The starting design is a nanobody modelled against a CULT domain-containing protein from Labilithrix, and it leans on its target with both framework and CDR loops. Every structure and outcome here is a computed prediction, untested at the bench.

Target: MDARTPERPSSSEAESDTRASEEPWVRCADCSAEIAPVAAAISVNGAHLHEFVNPSAITFVVRCFAQAPGAVGVGERSTTWTWFPGFAWEIELCRRCAAHVGWSFHGVSVFYGLIRDRLV

Starting nanobody: QVQLQESGGGLVQAGGSLRLSCAASGRTFSLYIMGWFRQAPGKEREFVAAVNSSGGSTYYADSVKGRFTISRDNAKNTVFLQMNSLKPEDTAVYYCAGIREWGFSADGKYLRYWGKGTQVTVSS

A model of the two together, with the target as the first chain:
Amino acid sequence: MDARTPERPSSSEAESDTRASEEPWVRCADCSAEIAPVAAAISVNGAHLHEFVNPSAITFVVRCFAQAPGAVGVGERSTTWTWFPGFAWEIELCRRCAAHVGWSFHGVSVFYGLIRDRLV
Amino acid sequence: QVQLQESGGGLVQAGGSLRLSCAASGRTFSLYIMGWFRQAPGKEREFVAAVNSSGGSTYYADSVKGRFTISRDNAKNTVFLQMNSLKPEDTAVYYCAGIREWGFSADGKYLRYWGKGTQVTVSS
């Protein structure tokens, strides 16, 4: 059992957006709806950013968050091909426009992997 | 490449019931997560309910849990929203949505399809 919880993002990665600190939210790229607080950014397995490939050979660059109140989980929860061992994933959609913004991961804790190029 | 058409909206008294239908056309209805969203006057669109592609799992906004039921019939390419115990705050245009679970385009773009909406008005 890994007793570690995800910690705050490293200062360099989290602070890369300090010029955008007037914007407290990461937003849906399609409709600008608030998806996750910038302050909710975390590192998982030592990194805030992860690059993954799904079974259809599509690459996603994923940012990790502790909370994503602007997203709704709608897919079946599954461990199949999970990118985070010990966690089941669930598809997350923008609550306003249904854009696929990422996944939630459910295990010892819950966190969100949001697709970087679908956020602003 | 899914076209969606809602029906079943109308005027209903508070406490009443209404059943919305969404007819889908297209080759791959069974590959889609189907959902309902709504938009009240002066408010942003919000999620109401969704059902996975097989029909085995359903999801609801807290404001409608216990009152609304989503279902689908993949043989008829139709999704339904049974709305019971309706309240004036349920008044909105209701939109059917289809969201492809897999098969995003080669550039990773998300595919979403929307119906044109059907008005539901709940009077006191």

The nanobody's framework residues F37, E44, F47 and W114 cover the target's R95–A98 loop, while its I33, A50 and Y59 gather around target V74. In CDR3, R112 forms a salt bridge with target D30, Y110 rests on target H100, and F104 reaches target I58. This is the first reference, and each design builds on the best one so far.

The first design pairs the CDR3 swaps F104H and G108V, and predicted binding is weaker. The phenylalanine lay against target I58, whereas histidine only grazes target S56. Valine at 108 takes up contact with I58, but apparently does not compensate.

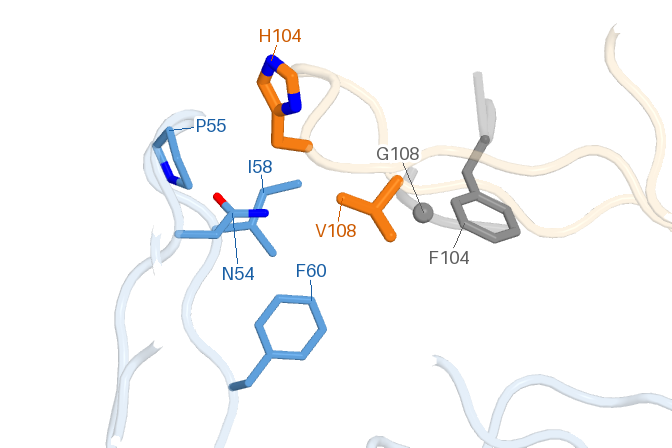
F104H and G108V near target N54, P55, I58 and F60, with old side chains gray, new ones orange and target residues blue. These views use one predicted model apiece and draw its polar contacts as dashes; the text counts only contacts that most of the models share.

Combining W102P with F104P is expected to reduce affinity. The nanobody shifts: position 102 trades light contact with target P55 and W89 for H100, and 104 leaves target I58 for W83, W89 and W103. Proline generally sits well against aromatic rings, so these contacts do not explain the loss.

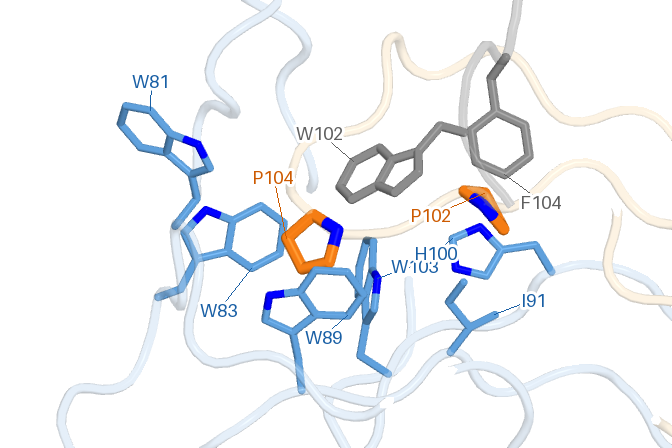
W102P and F104P beside target W83, W89, H100 and W103.

With F104N and R112Y, predicted binding is much weaker, and no reliable bound arrangement emerges. In the reference, R112 pairs with target D30, hydrogen-bonds to the target's C97 backbone and lies along C97–A99. Tyrosine lacks that positive charge, and asparagine is a less oily partner for target I58 than phenylalanine. Either loss could matter.

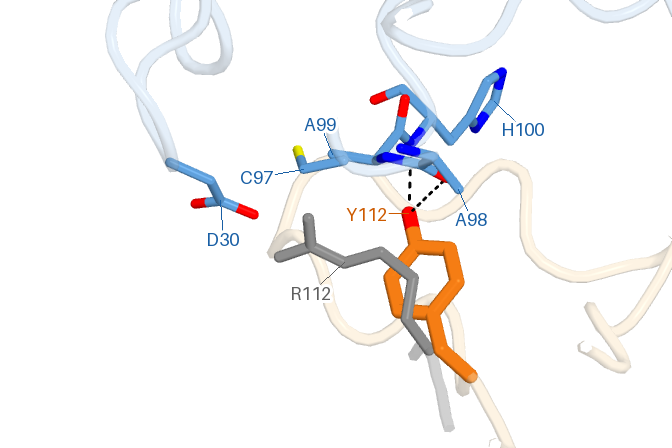
R112Y with target D30 and the C97–H100 stretch.

The swaps I99W, E101M and Y110W are predicted to be strongly deleterious. The original residues meet target L93 and A98, I91, and H100, respectively. Two tryptophans may be too bulky here, though the variant's placement is too uncertain to tell.

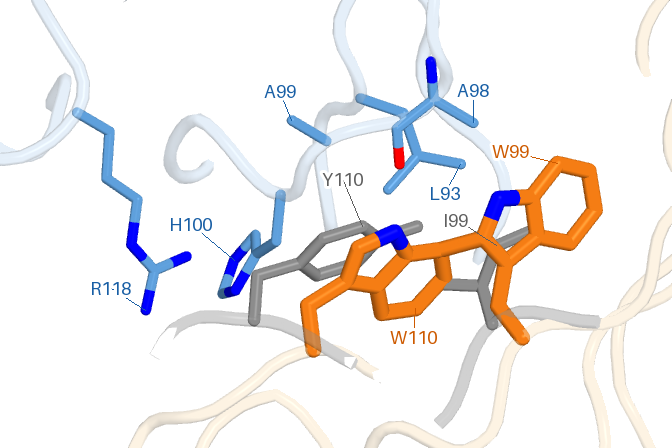
I99W and Y110W near target L93, A98, H100 and R118.

A design carrying F104P, K109P and Y110D is predicted to weaken binding greatly. It removes the aromatic rings that met target I58 and H100, along with a lysine that had no steady partner. The prolines may restrict CDR3 awkwardly in this combination, but without a trustworthy complex that remains a guess.

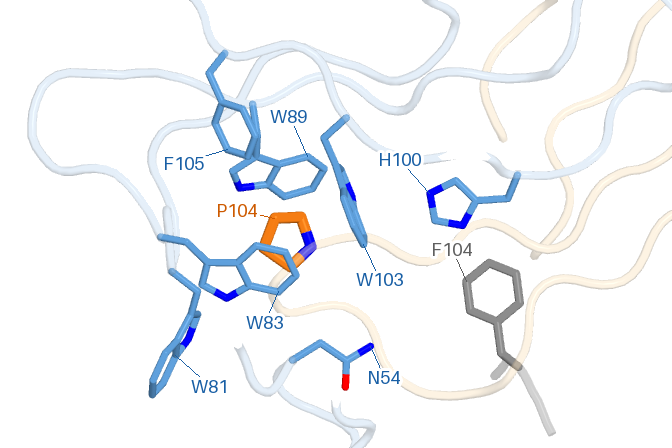
F104P, overlaid on the reference pose, among target W81, W83, W89 and W103.

Together, W102A and D107G are expected to enhance affinity. The tryptophan only brushed target P55 and W89, and alanine has no steady contact. Position 107, previously unengaged, now skims target N54, I58 and F60. As the nanobody shifts, its Y110 gains target I91 and its I99 loses target A98. Less bulk and a more flexible backbone may let the loop settle better. Both swaps enter the reference.

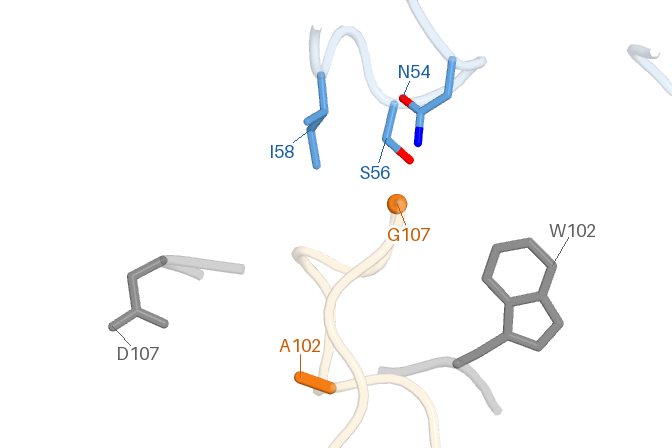
W102A and D107G with target N54, S56 and I58.

Introducing G107P and Y110P is expected to reduce affinity sharply, and leaves no dependable pose. The tyrosine ring that lay on target I91 and H100 is gone, and a pliable glycine beside target N54 becomes rigid. Both lost packing and loop strain are plausible causes.

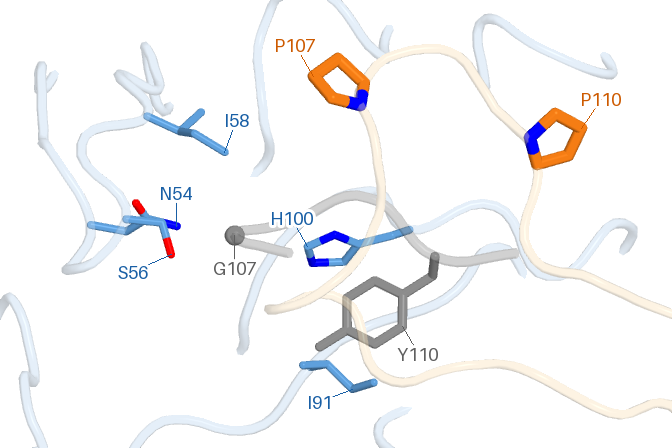
G107P and Y110P, overlaid on the reference pose, near target N54, I58, I91 and H100.

Predicted binding is weaker with A102G and G107D. Position 102 has no steady contact either way, while the restored aspartate gives up glycine's light touch on target N54, I58 and F60. Binder I99 regains target A98. The result fits a preference for glycine at 107, although 102 has changed alongside it each time.

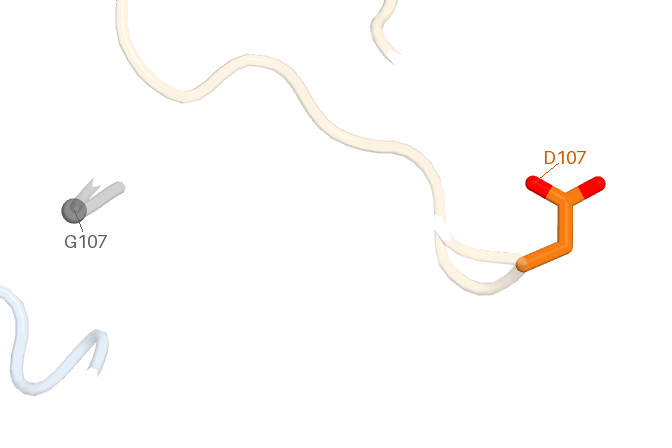
G107D, with no target residue close enough to be drawn.

Pairing N52S in CDR2 with Y110D is predicted to be beneficial. Serine loses asparagine's hydrogen bond to target E76. Aspartate gives up target I91 but stays against H100, hydrogen-bonds to its backbone and forms a salt bridge with target R118. The binder's Y59, I99 and E101 also pick up target G73, A98 and I91, respectively.

Charge pairing is a likely contributor, and it suggests that Y110D fared badly earlier because of the loop around it. This design becomes the reference.

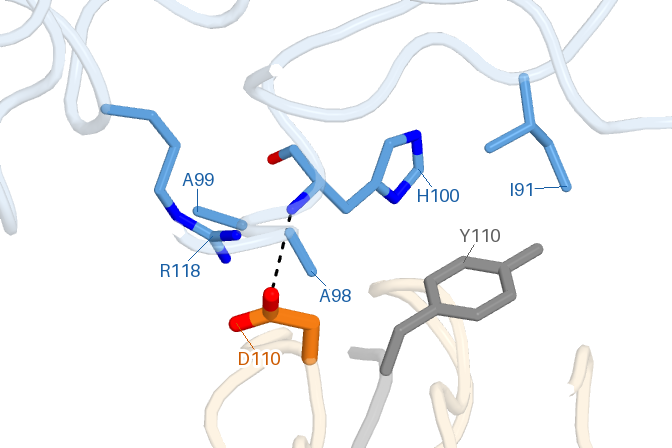
Y110D with target I91, H100 and R118.

The swaps Y59M and G103R are predicted to weaken binding. Arginine keeps position 103's backbone hydrogen bond to target N54 and adds packing against target W83, W89 and W103. Methionine, however, only skims target V72–V74, where tyrosine covered G73–G75 and hydrogen-bonded to the target backbone at G75 and E76. Losing the ring and hydroxyl probably outweighs the gains.

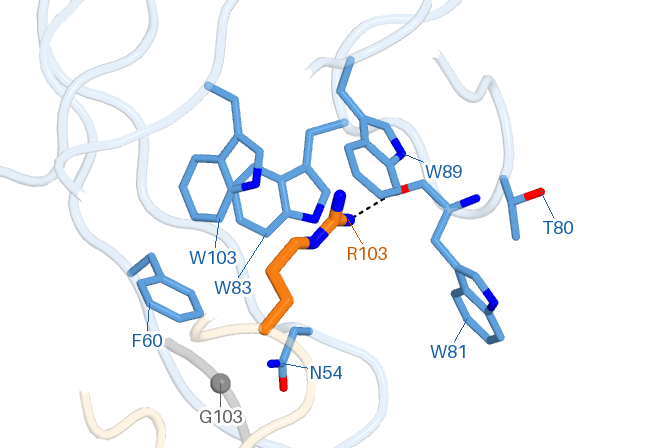
G103R among target N54, W83, W89 and W103.

A design with E101A, F104P and A106G is predicted to strengthen binding. Alanine retains glutamate's contacts with target I91 and H100. F104 had no steady partner in the reference, whereas proline nestles against target W83, W89 and W103. Position 106 goes from grazing target I58 to a backbone hydrogen bond with target N54.

Nearby, binder A102 exchanges target F60 and H100 for a backbone hydrogen bond to W103, and binder S105 gains target W81. In CDR2, S57 bonds to target E76. Since F104P also appeared in designs with weaker predicted binding, its value seems to depend on its neighbors, with small residues perhaps letting the loop accommodate it. All three swaps are carried forward.

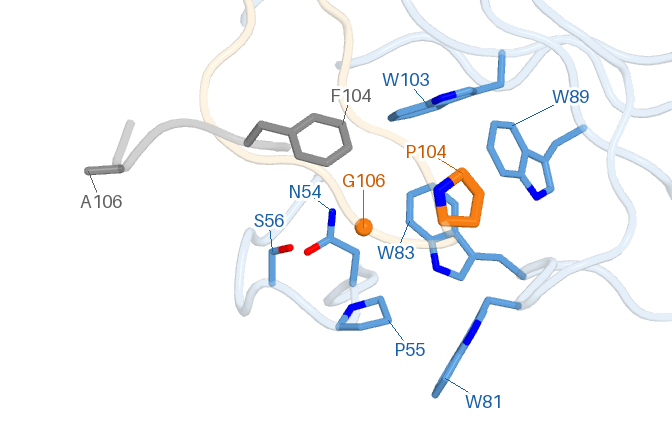
F104P and A106G with target N54, W83, W89 and W103.

Predicted binding is much weaker with A102S and R112P. Serine preserves the backbone hydrogen bond to target W103. Proline keeps only target A98, losing arginine's salt bridge to D30 and hydrogen bond to C97, and binder D110 loses its salt bridge to target R118. The arginine's removal is the likelier cause, consistent with the earlier design containing R112Y.

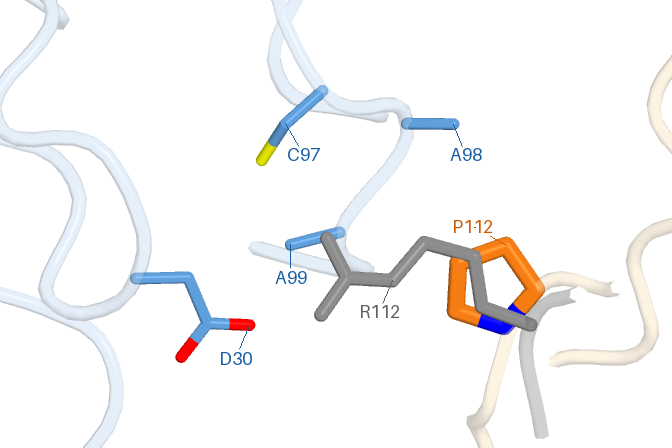
R112P beside target D30, C97, A98 and A99.

Combining P104E, S105R and D110Y is predicted to be strongly deleterious. Glutamate leaves the target's tryptophans and scarcely reaches I91, and arginine loses serine's contacts with target T80, W81 and W89. Tyrosine hydrogen-bonds to target D30 and lies against A99, H100 and R118, but cannot form the salt bridge. The backbone bonds from binder A102 to target W103 and from binder G106 to target N54 also vanish. Charged residues at 104 and 105 may unseat the loop from this aromatic patch.

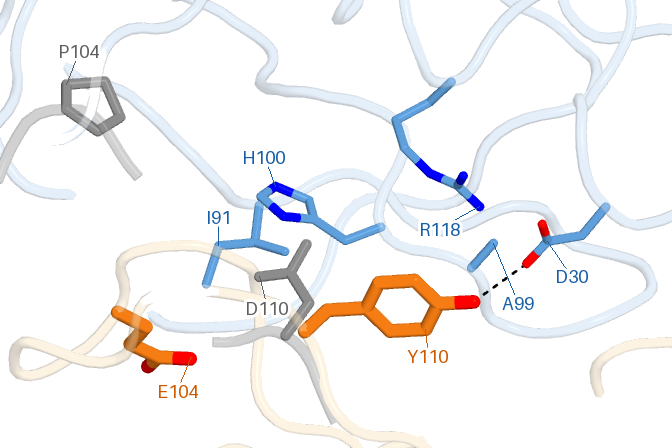
P104E and D110Y with target D30, I91, H100 and R118.

Together, Y59V and I99R are expected to reduce affinity. Valine touches target V72 in place of V74 and G75, and cannot make tyrosine's hydrogen bonds. The binder's F47 and A50 lose target V74 too. Arginine keeps target L93, adds H100 and bonds to the A98 backbone instead of packing there, so suspicion again falls on losing the tyrosine.

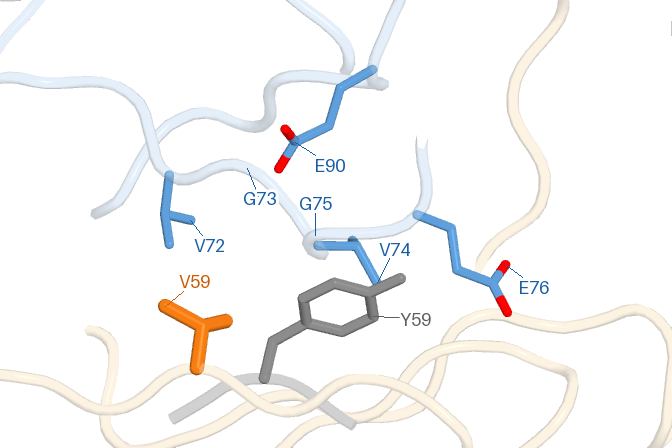
Y59V beside the target's V72–E76 stretch and E90.

The swaps I33K, A50V and S105I are predicted to weaken binding greatly. Positions 33 and 50 still meet target V74, while 105 keeps target T80 and W89 but loses W81. Binder F47 loses target V74, and the binder's S57 and Y59 lose hydrogen bonds to target E76 and G75, respectively. Charge and extra bulk around the hydrophobic V74 may be responsible, though no swap is tested alone.

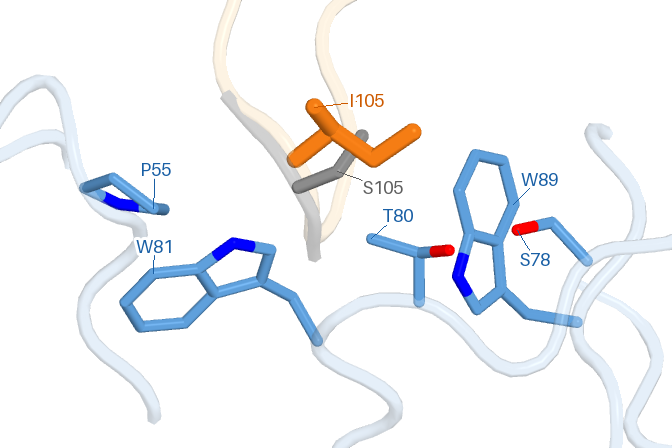
S105I near target T80, W81 and W89.

The best design overall carries N52S, E101A, W102A, F104P, A106G, D107G and Y110D. Its interface is modelled with confidence, and its predicted binding is much stronger than the starting nanobody's.

Final nanobody: QVQLQESGGGLVQAGGSLRLSCAASGRTFSLYIMGWFRQAPGKEREFVAAVSSSGGSTYYADSVKGRFTISRDNAKNTVFLQMNSLKPEDTAVYYCAGIRAAGPSGGGKDLRYWGKGTQVTVSS

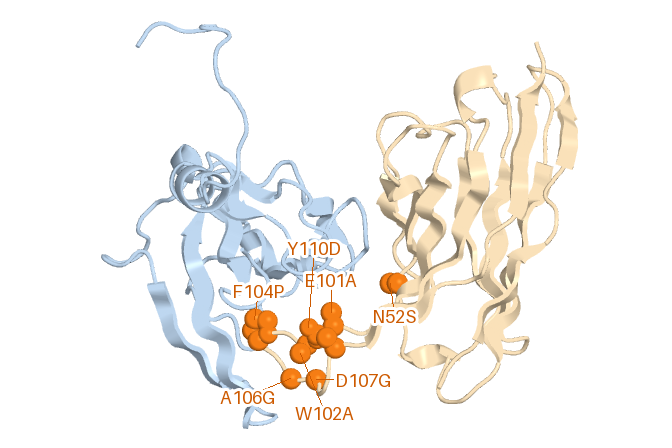
The final complex, with the target pale blue, the binder pale orange and side chains that differ from the start as orange spheres.

For this target, the predictions favor keeping the original anchors. Binder R112 supplies a positive charge for target D30, and binder Y59 offers a ring and hydroxyl to target V74–E76. Modest nonpolar side chains at binder 33, 50 and 99 suit target V74, L93 and A98. The framework's F37, E44, F47 and W114 cover the target's R95–A98 loop, though they were never varied.

In CDR3, the predictions favor aspartate at 110 facing target R118, and proline at 104 against the target's tryptophans. Around that proline they favor small residues: alanine at 101 and 102, serine at 105, and glycines at 103, 106 and 107, whose backbones bond to target N54 and S56. They disfavor designs that replace binder R112 or Y59, put charges at 104 and 105, add prolines at 102, 107, 109 or 110, or crowd target V74. Because the swaps always came in groups, these preferences are best applied together.